User: My target is S-adenosylmethionine:tRNA-ribosyltransferase-isomerase from Rhodanobacteraceae, possibly just one domain of it. The site spans helices, loops and a little strand, and my binder is a nanobody. Numbering runs sequentially along each chain, not by an antibody scheme.

Target: MIRRADPPRQIPVFMVQLPDDELSDTIRACVLQMLGARGTGTTIDIHDAARSVALRIGCDWRDLMRPLRTVATTMIEAGILDATQGEAAVDIRHARGPVRLRLREAAPAWPD

Starting nanobody: EVQLVESGGGLVQAGGSLRLSCVASGIDVGEEGFAWYRQPPGNERDWVATIYLRDPVYADSVKGRFTVSRDNAKNTLYLQMNSLEPEDTATYYCWDYKNRIWGQGTLVTVSS

A model of the two together, with the target as the first chain:
Amino acid sequence: MIRRADPPRQIPVFMVQLPDDELSDTIRACVLQMLGARGTGTTIDIHDAARSVALRIGCDWRDLMRPLRTVATTMIEAGILDATQGEAAVDIRHARGPVRLRLREAAPAWPD
Amino acid sequence: EVQLVESGGGLVQAGGSLRLSCVASGIDVGEEGFAWYRQPPGNERDWVATIYLRDPVYADSVKGRFTVSRDNAKNTLYLQMNSLEPEDTATYYCWDYKNRIWGQGTLVTVSS
């Protein structure tokens, strides 16, 4: 578990309509940190990602599931992450059952 | 056409510093997600850092020592590497997530 004391805001998620940038940036940074810490090719459970963000900002992780899915979707569209169930790529917004995230791997071979 | 060109690698003693550059053409550095990766001799590629939107995120092994920045006017990403250790020896690559384009790499050798 990684704790950081540097986020400039501690605004409750449920009450204030934050500029999407601040919450989204926090989610993005936390997800990337978790994946980087686990090494290349590893995955994290989306609920563990939510719990990690919740610890960082001091809220109930269940309230973060919708924002997390939205941010993860944008990161998948940008080519940064993959979402999977087992070996299959999935649409994180509509997947049922356990979903895992990972950094999208660079091509296995260098471009020629 | 999209191209990424790394430079700034070389030989440096442990404890020293280097700054790597990644000059992009055909794309806007400020609008896309980029990463730095490195490949130590005889080993797998390791993720170093990602920059997407505002704040970069770092692998634990380099956090506090490496800093990613960008200069939109020069369309260039930088990797400032401080407190270098022999384990940082690798060919360093920049990566454009959206276009799936690597640069050619620049070799960094850290001697003890």
């Amino acid at each position: 578990m990684i704790r950081r004391a540097d986020p400039p805001r501690q605004i409750p998620v449920f009450m204030v309509q934050l500029p999407d940038d601040e919450l989204s940036d926090t989610i993005r940074a936390c997800v990337l940190q978790m994946l980087g810490a686990r090494g290349t090719g590893t995955t994290i459970d989306i609920h563990d990602a939510a719990r990690s963000v919740a610890l960082r900002i001091g809220c109930d992780w269940r309230d973060l599931m919708r924002p997390l899915r939205t941010v993860a979707t944008t990161m998948i569209e940008a080519g940064i992450l993959d979402a999977t169930q087992g070996e299959a790529a999935v649409d994180i917004r509509h997947a049922r059952g356990p979903v895992r995230l990972r950094l999208r791997e660079a091509a296995p071979a260098w471009p020629d | 056409e999209v191209q990424l060109v790394e430079s700034g690698g070389g030989l440096v003693q442990a404890g020293g510093s280097l700054r790597l550059s990644c000059v992009a053409s055909g794309i806007d550095v400020g609008e896309e997600g980029f990463a730095w990766y490195r490949q130590p001799p005889g080993n797998e590629r390791d993720w170093v850092a990602t920059i997407y939107l505002r704040d970069p995120v770092y692998a634990d092994s380099v956090k506090g020592r490496f800093t990613v920045s960008r200069d939109n006017a020069k369309n260039t990403l930088y990797l400032q590497m401080n407190s270098l250790e022999p384990e940082d020896t690798a060919t360093y690559y920049c990566w454009d997530y959206k276009n799936r384009i690597w640069g050619q790499g620049t070799l960094v050798t850290v001697s003890s």

Expert: None of these binders has been made or assayed, so every structure and outcome is a prediction. Each mutant is compared with the parent sequence, the best design up to that point.

User: The binder's Val57, in CDR2, rests against target Ala29, Leu32 and Gln33. Would V57Y make a stronger or weaker binder?

Expert: Weaker, by prediction. The mutant has no reliable placement on the target, so its contacts are unknown. Tyrosine may be too bulky beside this helix.

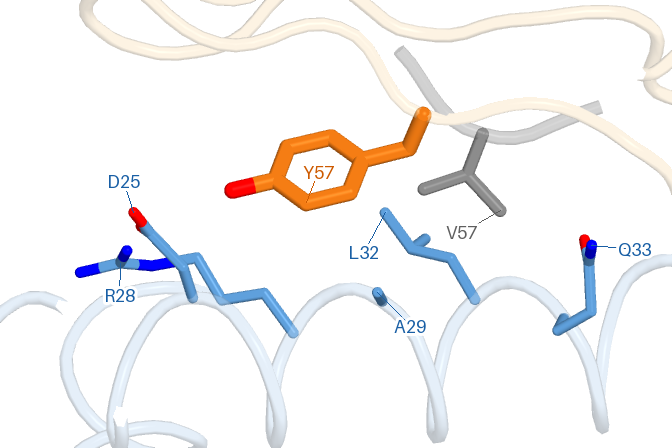
V57Y, with the old side chain gray, the new one orange, and target Asp25, Arg28, Ala29, Leu32 and Gln33 blue. These views use one predicted model apiece and draw its polar contacts as dashes; the text counts only contacts that most of the models share.

User: Binder Thr50 in CDR2 touches target Leu32, and Trp95 in CDR3 touches target Ala106. Can I order T50Y+W95I without losing binding?

Expert: No, predicted binding drops, and the pose is uncertain. Crowding from tyrosine or loss of tryptophan's broad face could each be responsible.

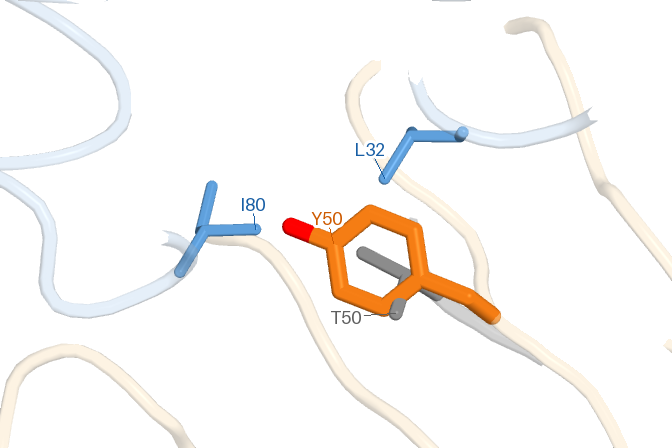
T50Y beside target Leu32 and Ile80.

User: Leu53 in CDR2 only grazes target Arg28. Would L53F bind any differently from the parent sequence?

Expert: Yes, more weakly in the prediction. No dependable pose emerges, and so faint an original contact doesn't explain the loss.

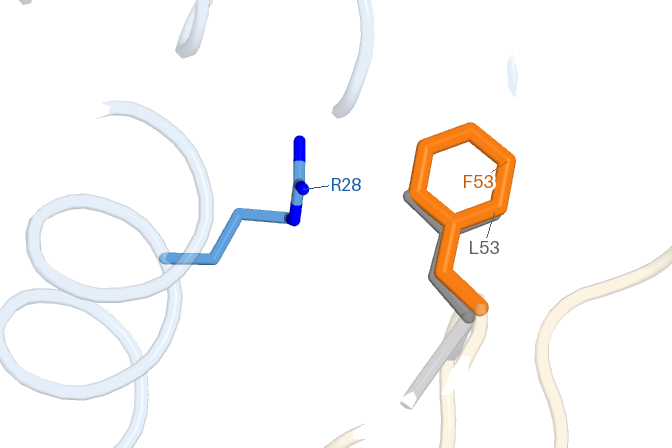
L53F beside target Arg28.

User: Tyr97 in CDR3 lies against target Gly79 and Ile80. Does Y97M improve binding, or is it a liability?

Expert: It's a predicted liability, with no settled pose. Glycine leaves the target's backbone accessible, and a flat ring may cover it better than flexible methionine.

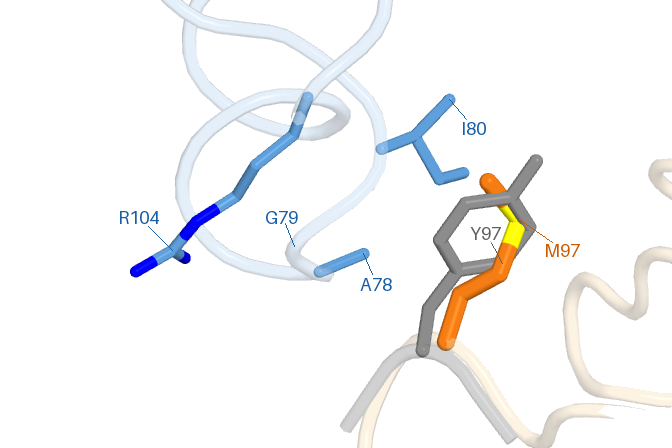
Y97M near target Ala78, Gly79, Ile80 and Arg104.

User: Would Y97I, at that same contact, be stronger or weaker?

Expert: Computed binding is weaker, and the placement is doubtful. Two nonpolar replacements fall short, which suggests tyrosine's shape or hydroxyl matters beyond simple hydrophobicity.

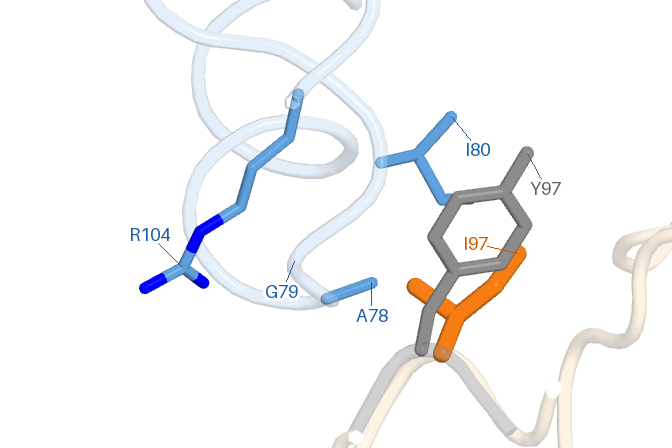
Y97I laid onto the parent's pose, near target Gly79 and Ile80.

User: Tyr52 in CDR2 contacts target Ala78 and Ile80. Is Y52L safe to order?

Expert: No, binding is expected to fall. The new contacts can't be trusted, but leucine may lack the reach to cover this nonpolar patch.

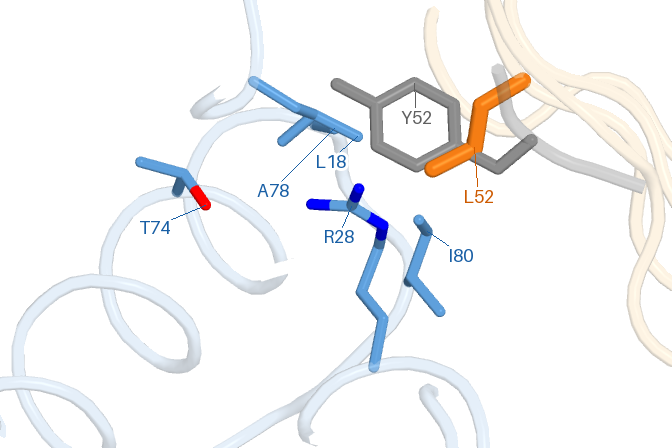
Y52L among target Leu18, Arg28, Thr74, Ala78 and Ile80.

User: Y52S+R100K changes that tyrosine along with CDR3's Arg100, which sits near the similarly charged target Arg104. Does binding differ?

Expert: Yes, it is modelled as weaker, without a convincing pose. Serine gives up the ring, while lysine keeps the positive charge and probably any repulsion. This pair alone can't separate the effects.

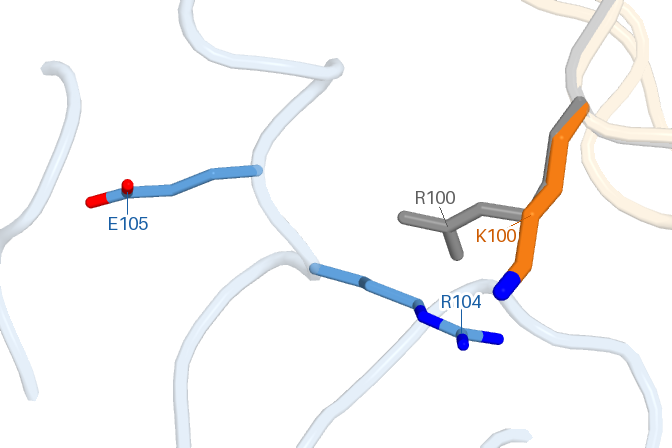
R100K laid onto the parent's pose, near target Arg104 and Glu105.

User: Is Y52S alone, facing target Ala78 and Ile80, a help or a liability?

Expert: A liability in the prediction, again with unresolved contacts. This swap is enough to do harm, plausibly because small, polar serine leaves the patch uncovered.

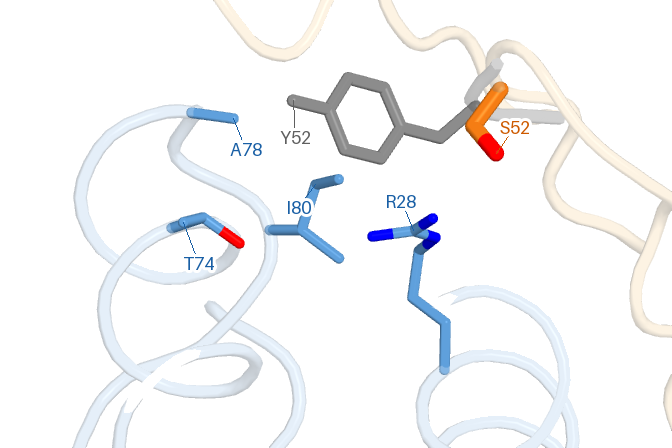
Y52S laid onto the parent's pose, near target Arg28, Thr74, Ala78 and Ile80.

User: In CDR3, Tyr97 covers target Gly79 and Ile80, while Lys98 just brushes target Ala78. Is Y97M+K98R stronger or weaker?

Expert: It's predicted to be weaker, with no clear binding orientation. Arginine doesn't rescue the methionine swap, though its own effect is unknown. The starting design remains the parent sequence.

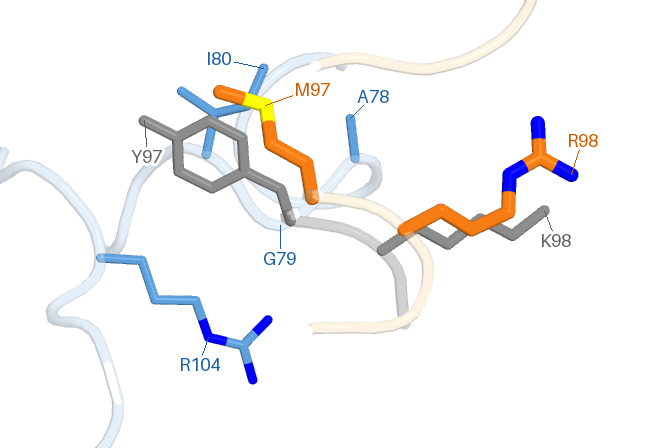
Y97M+K98R laid onto the parent's pose, near target Ala78, Gly79 and Ile80.

User: Arg54 in CDR2 touches target Asp21 and forms a salt bridge with target Asp25. Can I order R54K without worry?

Expert: Yes, predicted binding improves, and this becomes the parent sequence. Lys54 leaves target Asp21 and settles against Asp25, keeping the bridge. Binder Asp55 gains a salt bridge to target Arg28, while binder Trp102 loses contact with target Pro111. The shorter lysine may let both charge pairs line up along the helix.

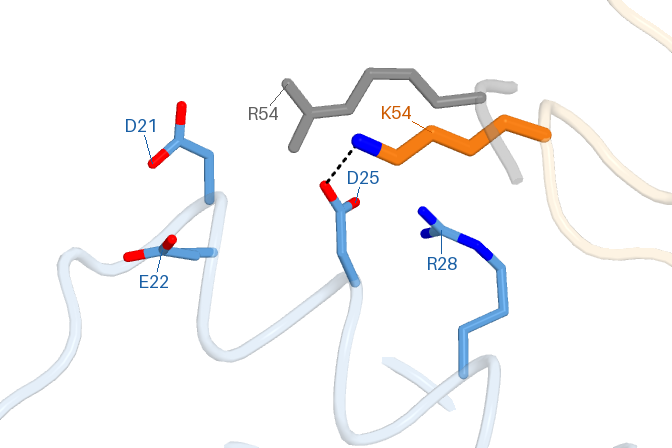
R54K near target Asp21, Glu22, Asp25 and Arg28.

User: Besides that bridge to target Arg28, binder Asp55 touches target Ala29. Would D55L change binding?

Expert: Yes, it's computed to weaken. Leucine rests against target Asp25 and Ala29, but the bridge is gone. Nonpolar contact apparently can't make up for the lost charge pair.

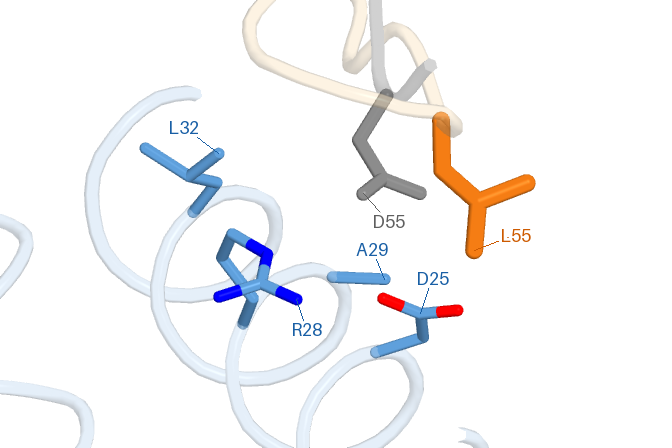
D55L near target Asp25, Arg28, Ala29 and Leu32.

User: Binder Tyr52 now contacts target Arg28, Met75, Ala78 and Ile80, and binder Lys98 still skims Ala78. Does Y52M+K98L help or hurt?

Expert: It hurts predicted binding badly, leaving no trustworthy pose. Losing the ring would fit the other Tyr52 mutants, but the lysine swap may contribute too.

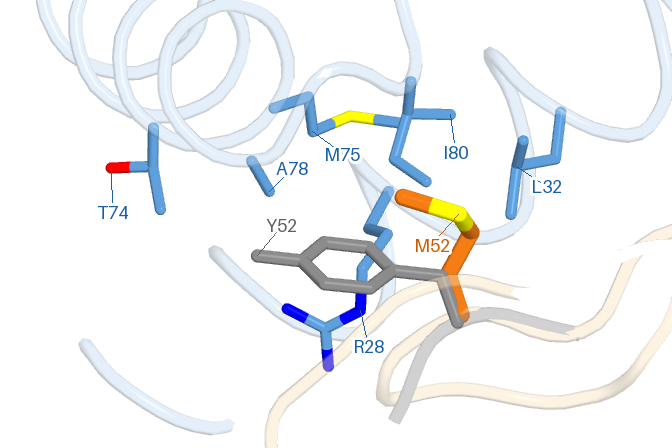
Y52M laid onto the parent's pose, near target Arg28, Met75, Ala78 and Ile80.

User: Gly33 in CDR1 hardly reaches target Ile80. Would you call G33V stronger or weaker?

Expert: Far weaker, as modelled, and its placement is unreliable. There may be no room for a branched side chain, or the loop may need glycine's backbone freedom.

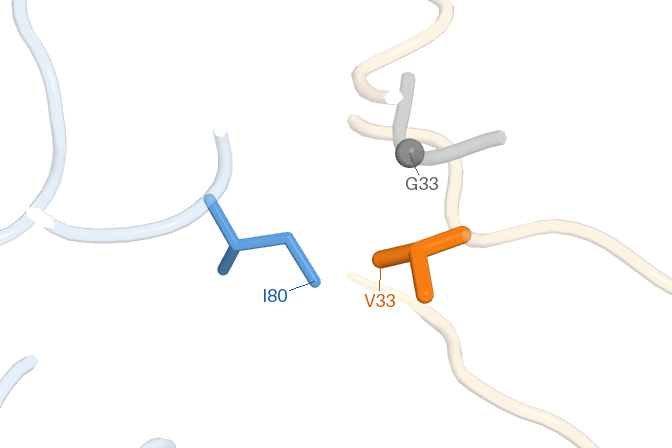
G33V beside target Ile80.

User: Its CDR1 neighbour Glu32 makes no lasting target contact. Can I order E32A without losing binding?

Expert: Yes, binding is expected to improve, and E32A joins R54K in the parent sequence. Alanine has no consistent contact either, but the binder's framework Trp102 gains a hydrogen bond to the backbone of target Ala107. The benefit seems indirect, and the contacts don't show how it arises.

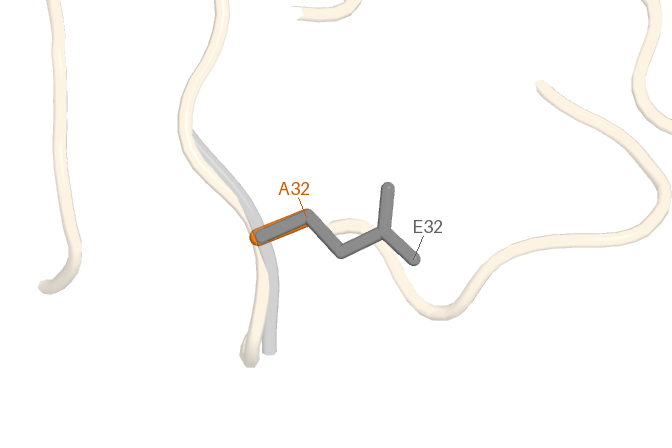
E32A, with no target residue close enough to draw.

User: Binder Arg100 now lies against target Arg104 despite their like charges, and hydrogen-bonds to the backbone of target Glu105. Would R100Y bind differently?

Expert: Yes, much more weakly by prediction, with no credible pose. Arginine's hydrogen bond and close fit may outweigh the repulsion.

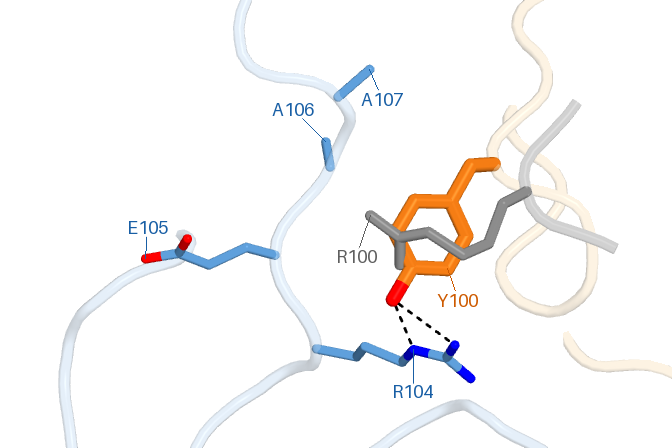
R100Y near target Arg104, Glu105, Ala106 and Ala107.

User: Phe34 in CDR1 has no regular target contact, and binder Val57 now touches only target Leu32. Is F34L+V57I an improvement or a liability?

Expert: A predicted improvement, and both swaps are kept. Leu34 still makes no sustained contact, while Ile57 reaches target Leu32, Gly36 and Leu103. Binder Asp55 also picks up target Leu32, and binder Arg100 picks up target Ala107. Isoleucine may fill a space too tight for tyrosine, but neither swap appears alone, so neither can take the credit.

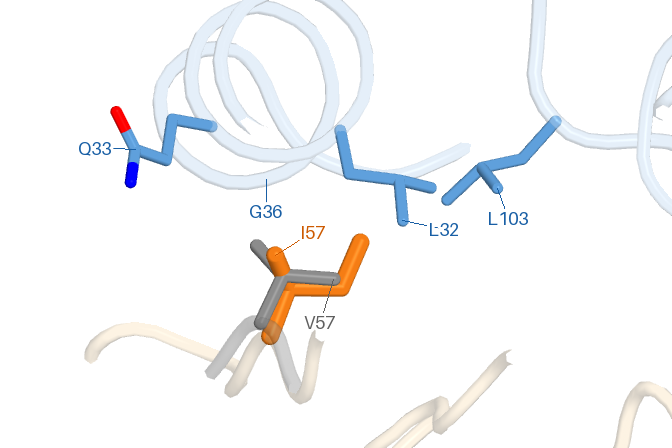
V57I near target Leu32, Gln33, Gly36 and Leu103.

User: Which design is best overall?

Expert: E32A+F34L+R54K+V57I, which has a confidently modelled interface and is predicted to bind far better than the start.

Final nanobody: EVQLVESGGGLVQAGGSLRLSCVASGIDVGEAGLAWYRQPPGNERDWVATIYLKDPIYADSVKGRFTVSRDNAKNTLYLQMNSLEPEDTATYYCWDYKNRIWGQGTLVTVSS

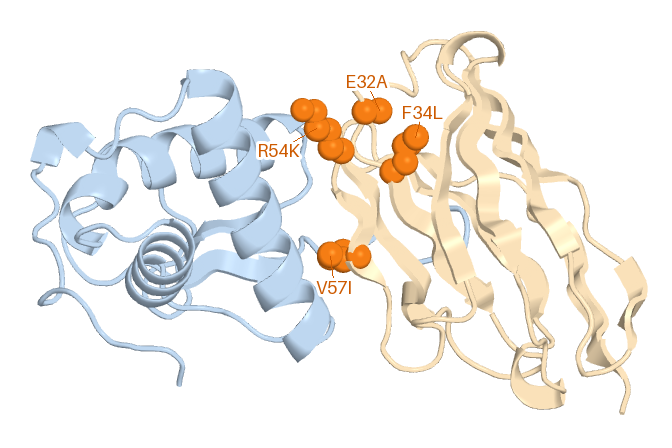
The whole final complex, with the target pale blue, the binder pale orange, and side chains that differ from the start as orange spheres.

User: What does this target want from a binder?

Expert: The predictions favor complementary charges in CDR2: Lys54 for target Asp25, and Asp55 for target Arg28. They favor tyrosines at binder positions 52 and 97, together covering target Met75, Ala78, Gly79 and Ile80. A medium, branched side chain at binder position 57 suits target Leu32, Gly36 and Leu103, with isoleucine supported only alongside Leu34.

Along the target's loop from Arg104 to Ala107, the modelled interface uses binder Trp95, Arg100 and Trp102 for packing, with the last two also bonding to its backbone. In CDR1, the predictions prefer Ala32 and Gly33.

They disfavor replacing either tyrosine with a nonaromatic residue, removing the charge at binder position 55, or putting aromatic rings at binder positions 53, 57 and 100, even where that would remove an apparent charge clash.